Biochemist: The target is heat shock protein Hsp15: MADGESPDRQRLDKWLWFARFARTRTLAQELITTGKVRINRERTKSSSHLVRAGDVITVAIGREVRVVRITGFAERRGGAPEARRLYDDLARPSGPESEVESDDGEA

The starting design is an 87-residue minibinder: MSKKELVKEAFELMYKILDKGKLDEKEFERLEELIEEIAKKSKNEIEKALAYALGGIKDFLLGYPKDGSIDKKMLRELIEKYEKAAQ

A model of the two together, with the target as the first chain:
Amino acid sequence: MADGESPDRQRLDKWLWFARFARTRTLAQELITTGKVRINRERTKSSSHLVRAGDVITVAIGREVRVVRITGFAERRGGAPEARRLYDDLARPSGPESEVESDDGEA
Amino acid sequence: MSKKELVKEAFELMYKILDKGKLDEKEFERLEELIEEIAKKSKNEIEKALAYALGGIKDFLLGYPKDGSIDKKMLRELIEKYEKAAQ
Repeated sequence: MADGESPDRQRLDKWLWFARFARTRTLAQELITTGKVRINRERTKSSSHLVRAGDVITVAIGREVRVVRITGFAERRGGAPEARRLYDDLARPSGPESEVESDDGEA
Repeated sequence: MSKKELVKEAFELMYKILDKGKLDEKEFERLEELIEEIAKKSKNEIEKALAYALGGIKDFLLGYPKDGSIDKKMLRELIEKYEKAAQ
């Protein structure tokens, strides 16, 4: 049980959920266990893997690949502005901007 | 090989895998090697981000023959988007 969360470390599944890359924690877990998520280019199937600021997350979801660097952590799933503060977009064909909303239709 | 040549070969290999529609472990292993070398030759976040994205596309390619929600046209468009962004 990797429950060693702290202000600077959080479970991957929670982070994806709070950052709004997945609408539910169960979907986040599904992405991880089916091999759609990489931490620093390495695939992981461990939903409880602890991530830190500076880690780069690659998510293959829907019809997109998202590459983001973790910059922060939340204690709950907030709104889209709060979610956008949790990462920097590193690679997008159309730009690194966070206009891509997690308005429930994404991801 | 130069980074530019590695990137070109990676995209060519991705198109080849996609067009075959069949898993070839040697091609997937070669693609991973290319991605690793691209990452090694990348000096900043923008350059490294390409290697990260290629990994994500490879994850889609691994699911492609069996995942009914992923089709050839979708993957081709995704690959083309990143190829253009890499140039």

How does it sit?

Structural biologist: The structures and outcomes here are computed predictions, plausible but not verified by measurement. The binder's helix 3 lies across the target's strands, with Y52 against target N40, R41, V56 and V67, and D59 forming salt bridges with target R38 and R43. Helix 2 reaches target R41, while helix 4 meets target R63, V65 and P93.

Biochemist: Take that as the parent. What about A85K, where a helix 4 alanine touches target P93?

Structural biologist: It is predicted to be harmless, with no gain, so the parent stays. The lysine rests against target R92 instead, apparently trading one peripheral contact for another.

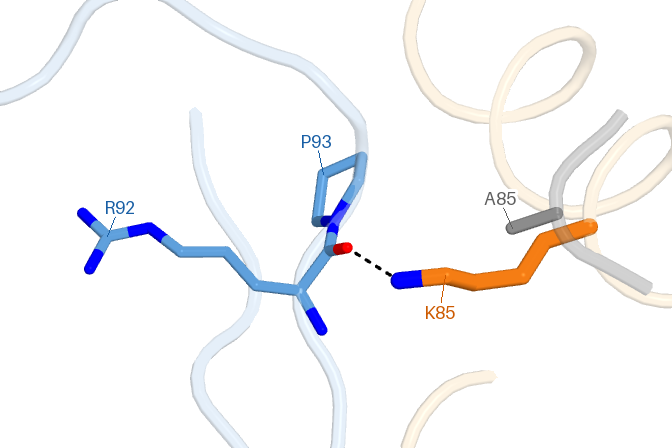
A85K beside target R92 and P93, with the old side chain gray, the new one orange and target residues blue. These views use one predicted model apiece and draw its polar contacts as dashes; a bond that most other predictions lack is treated as absent in the text.

Biochemist: L78 in helix 4 grazes target R63, E64 and V65. What does L78I do?

Structural biologist: Predicted binding is about the same, and the edit is not kept. Isoleucine settles against target R63, while binder E45 loses contact with target L90. These small shifts may offset each other.

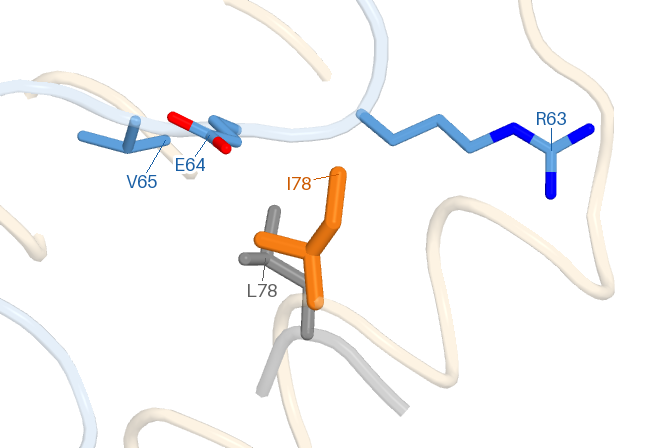
L78I with target R63, E64 and V65.

Biochemist: And E32H+E45Y+E77D? E32 in helix 2 skims target R38, E45 in helix 3 pairs with target R69 and touches L90, and E77 in helix 4 pairs with target R63.

Structural biologist: This candidate is expected to be a weaker binder. It has no reliable placement, so its contacts are unknown. Removing or shortening acids near arginines plausibly costs attraction, but no single edit can be blamed.

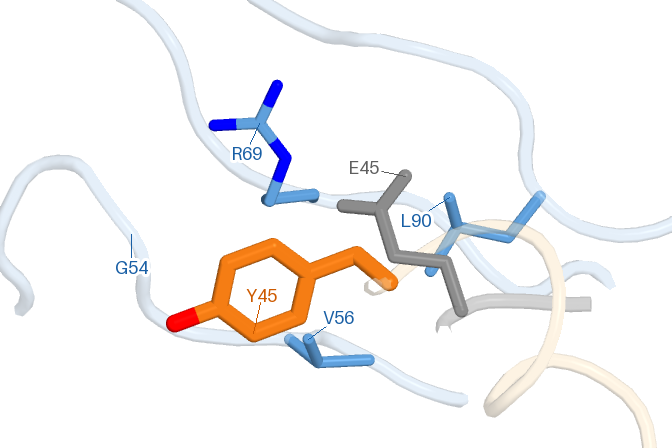
E45Y with target V56, R69 and L90.

Biochemist: M74Y+L78Y changes helix 4, where M74 leans on target R63 and L78 brushes the same stretch. How does it fare?

Structural biologist: The pair is predicted to be harmful. How it would dock is uncertain, though two aromatic rings may be too bulky beside this target loop.

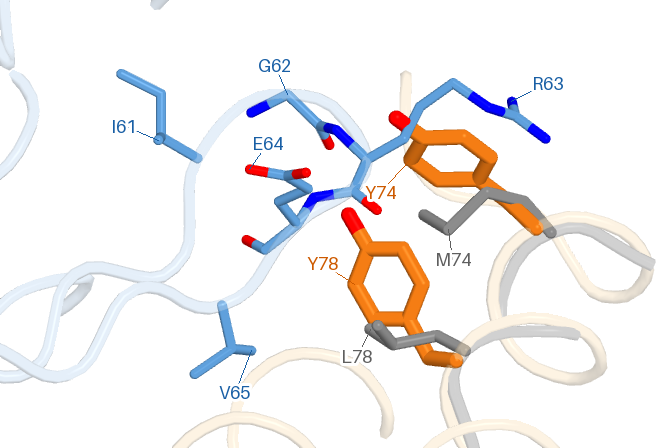
M74Y+L78Y laid onto the parent's pose, near target I61 through V65.

Biochemist: F60 in helix 3 contacts target A60, I61, E64 and V65. What about F60Y?

Structural biologist: It should be about neutral for predicted binding, so the parent stands. Tyrosine still touches target A60 and V65 and hydrogen-bonds to the backbone of G62 and E64. Lost packing against target I61, and between binder E45 and target L90, may cancel that benefit.

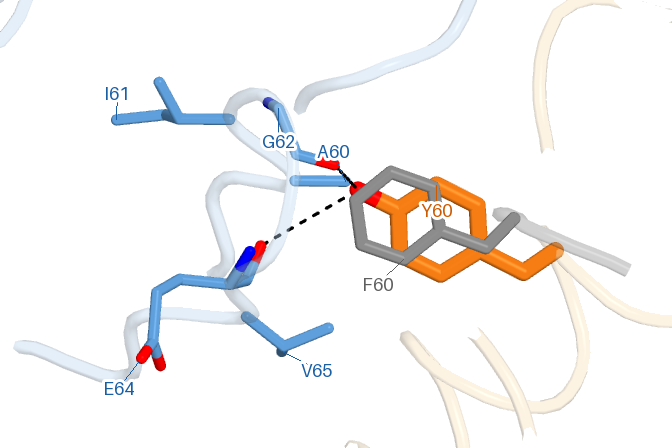
F60Y with target A60, I61, G62, E64 and V65.

Biochemist: Y52R+G56F replaces the helix 3 tyrosine lying over target V56 and V67, and a glycine just within reach of target R38, T58, A60 and V65. What happens?

Structural biologist: A much weaker binder is expected, with no dependable docking. Arginine would bring positive charge near target R41, and phenylalanine may not fit where the helix runs close to the strands. Either could be responsible.

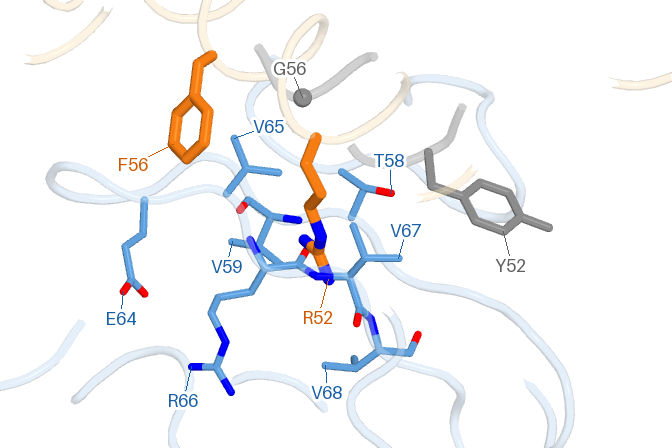
Y52R+G56F laid onto the parent's pose, near target T58, V65 and V67.

Biochemist: And Y52R+G56W+K81M, which also replaces a helix 4 lysine touching target P93?

Structural biologist: That combination is predicted to be very harmful, and its placement is unresolved. The same charge and crowding problems could apply, while the methionine's share cannot be separated.

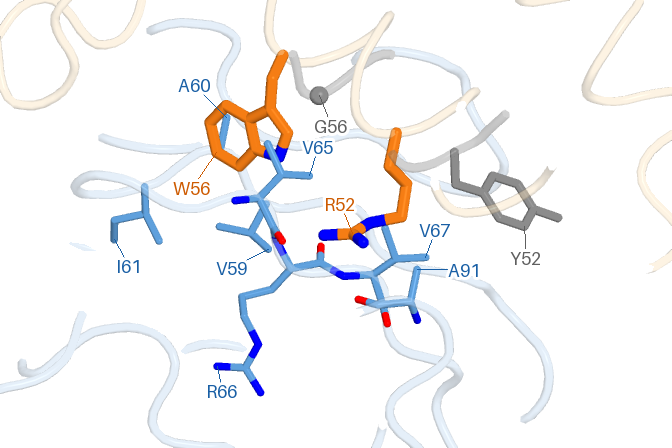
Y52R+G56W laid onto the parent's pose, near target A60, V65 and V67.

Biochemist: A53 in helix 3 lightly touches target V65 and V67. What comes of A53S?

Structural biologist: It is predicted to be harmless but no help, and is left out. Serine stays in faint contact with those valines and reaches target A91, while binder Y52 loses target N40. Either small side chain seems to fit.

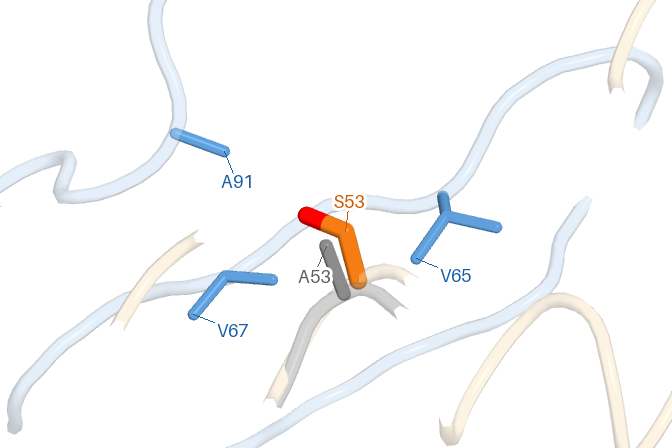
A53S with target V65, V67 and A91.

Biochemist: Y82 in helix 4 hydrogen-bonds to the backbone of target V65 and touches P93. How about Y82K?

Structural biologist: Expect a weaker binder. No clear arrangement emerges, but a flexible lysine probably cannot replace a ring that holds its hydroxyl against the target's backbone.

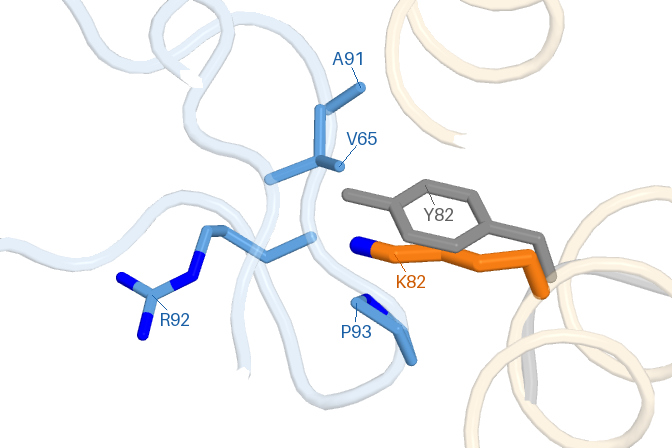
Y82K laid onto the parent's pose, near target V65 and P93.

Biochemist: G55 in helix 3 hydrogen-bonds through its backbone to target R38. What does G55Y do?

Structural biologist: The edit is predicted to be harmful. The docking is uncertain, though a large ring could prevent the close approach that bond needs.

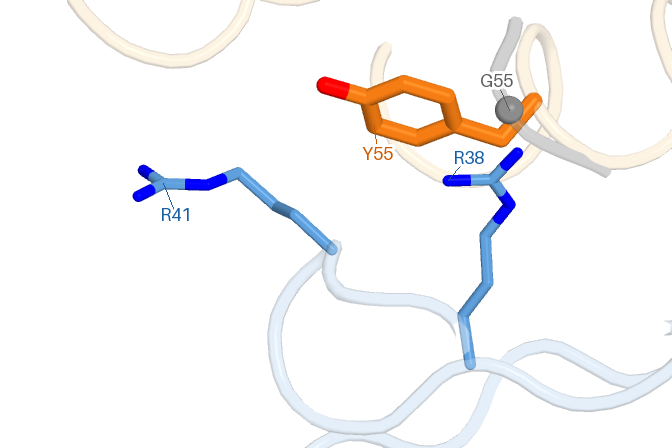
G55Y with target R38 and R41.

Biochemist: What about D59F, at the helix 3 aspartate bridging target R38 and R43?

Structural biologist: This candidate is expected to bind more weakly. Its contacts cannot be trusted, but phenylalanine cannot form salt bridges, which likely explains the loss.

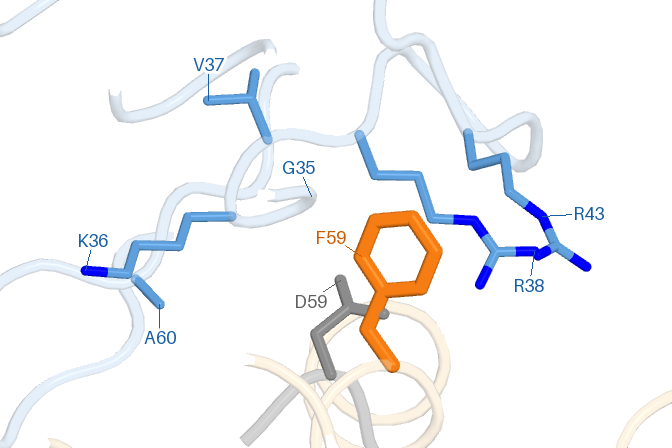
D59F with target K36, R38 and R43.

Biochemist: In A39W+I46E+A85K, A39 in helix 2 touches target R41, I46 in helix 3 has no lasting target contact, and A85 touches target P93. What is the result?

Structural biologist: It is expected to be a much stronger binder and becomes the parent. W39 lies against target R41, and K85 hydrogen-bonds to the backbone of target A91, while E46 finds no steady partner. Binder D59 gains packing against target R38, and binder K81 leaves target P93. Tryptophan's broad ring suits an arginine, and A85K alone changed little, so W39 is a plausible contributor, although it is not isolated here.

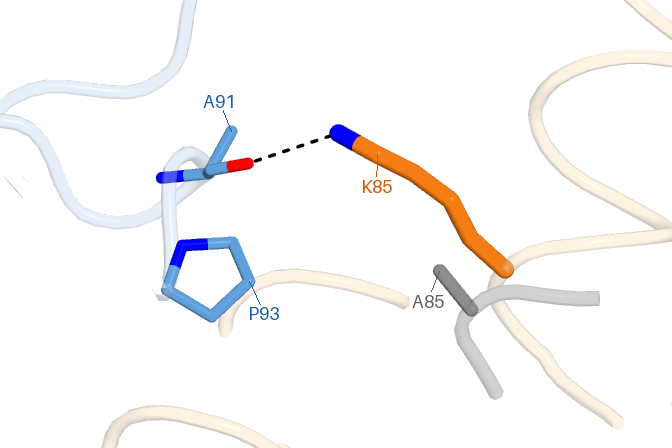
A85K with target A91 and P93.

Biochemist: On this parent, M74 still rests against target R63. What about M74E?

Structural biologist: It is predicted to be helpful and is carried forward. Glutamate keeps that contact, and binder K81 gains a salt bridge with target E64. An acid probably suits the nearby arginine, though E74 forms no salt bridge in this model.

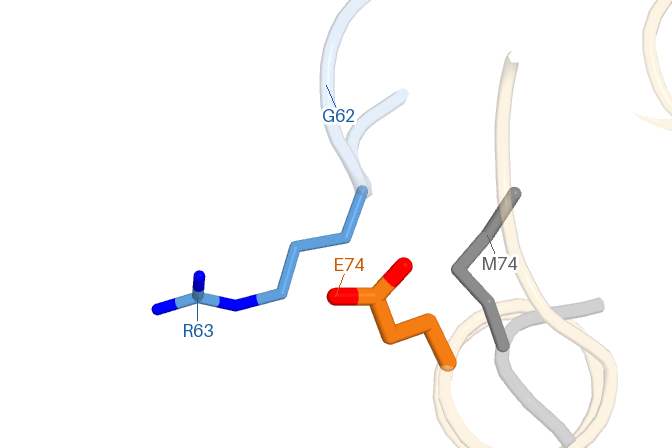
M74E with target G62 and R63.

Biochemist: I70, in a binder loop, also lies against target R63. How does I70Y fare?

Structural biologist: A far weaker binder is expected, so isoleucine stays. Tyrosine hydrogen-bonds to the backbone of target G62, binder E74 pairs with target R63, and binder Y82 gains packing against target V65. However, binder D67 loses its salt bridge with target K36. Disturbing the loop may cost more than the new contacts return.

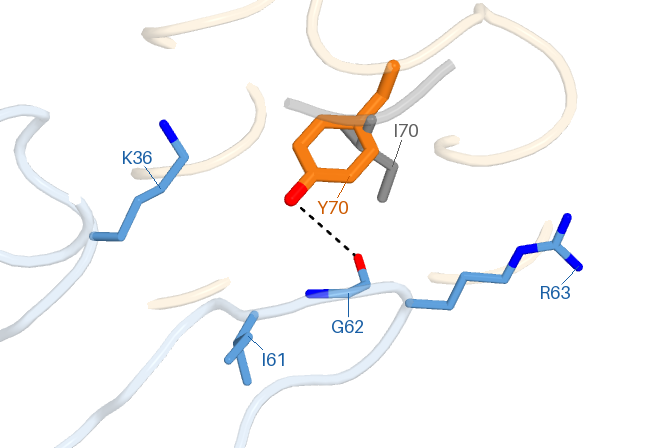
I70Y with target K36, G62 and R63.

Biochemist: And K3R+A49I? K3 in helix 1 has no stable target contact, and A49 in helix 3 touches target L90.

Structural biologist: Together they are predicted to be helpful, giving a new parent. I49 contacts target L90 and A91, while R3 remains unengaged. Binder E74 gains a salt bridge with target R63 as binder K81 loses its own with target E64. Fuller hydrophobic packing is a likely reason, though neither edit appears alone.

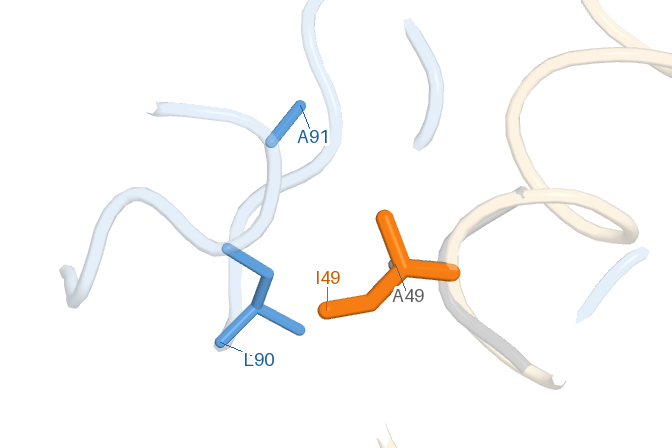
A49I with target L90 and A91.

Biochemist: What does W39R do to the helix 2 position facing target R41?

Structural biologist: It is predicted to be very harmful, and tryptophan is retained. Arginine still touches target R41, but puts two positive charges close together. Repulsion and loss of the ring probably both matter.

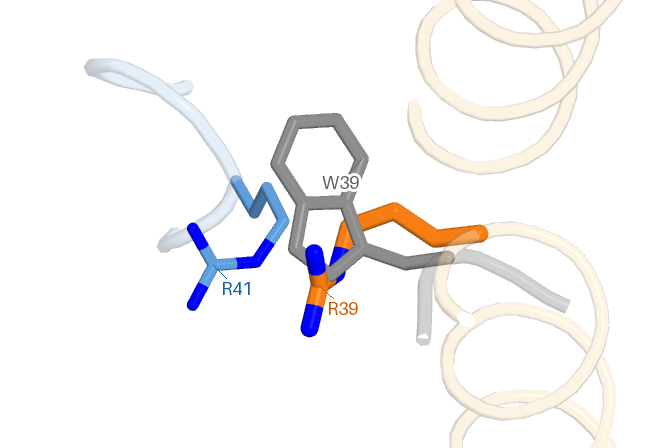
W39R with target R41.

Biochemist: Consider D59L+L62K+L78E. D59 pairs with target R38 and R43, L62 in helix 3 grazes target R43, and L78 now contacts target E64.

Structural biologist: This candidate is expected to be a much weaker binder and is set aside. L59 touches target K36, V37, R38, R43 and A60 but forms no salt bridges, and K62 has no consistent contact. E78 keeps target E64 and hydrogen-bonds to the backbone of V65, while binder F60 gains target R63. Lost charge pairing would fit the D59F result, but the other edits may contribute.

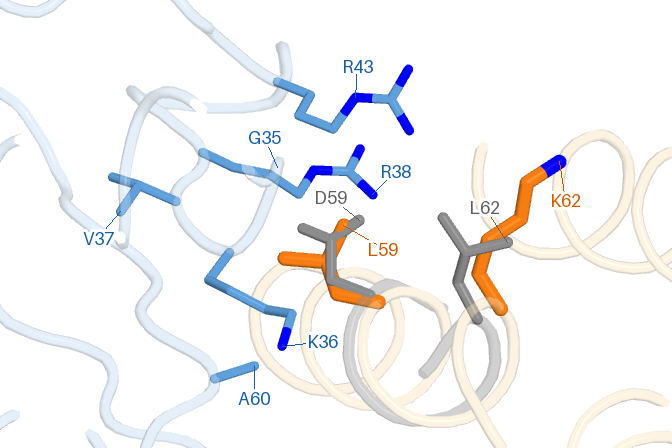
D59L+L62K with target K36, R38 and R43.

Biochemist: Which design comes out best overall?

Structural biologist: The one carrying K3R+A39W+I46E+A49I+M74E+A85K. Its interface is confidently modelled, and it is expected to be a much stronger binder than the start.

Its sequence is: MSRKELVKEAFELMYKILDKGKLDEKEFERLEELIEEIWKKSKNEEEKILAYALGGIKDFLLGYPKDGSIDKKELRELIEKYEKKAQ

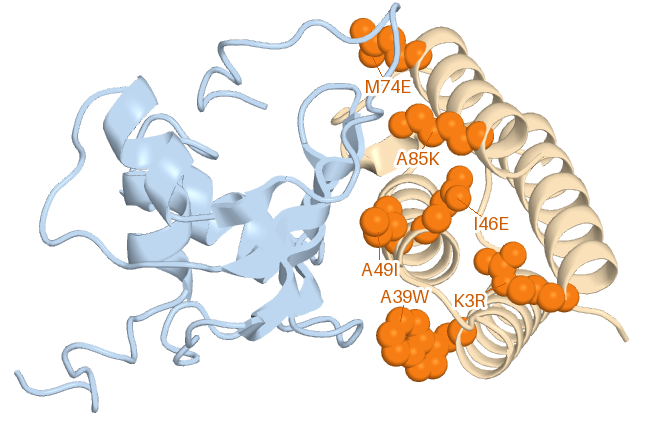
The whole final complex, with the target pale blue, the binder pale orange and side chains that differ from the start as orange spheres.

Biochemist: So what does this target want from a binder?

Structural biologist: The predictions favor acids facing its basic residues: binder E32 and D59 at target R38, D59 also at target R43, E36 at target R41, D67 at target K36, and E74 at target R63. They favor aromatic packing from binder W39, Y52 and F60, aliphatic side chains at 49, 70 and 78, and Y82 bonding to the target's backbone. Some of that support comes only from contacts or combined edits.

Binder positions 55 and 56 appear best left as glycine, while 53 and 85 tolerate some change. The predictions argue against positive charge beside target R41, hydrophobic replacements for D59, and tyrosines at binder position 70 or at 74 and 78 together.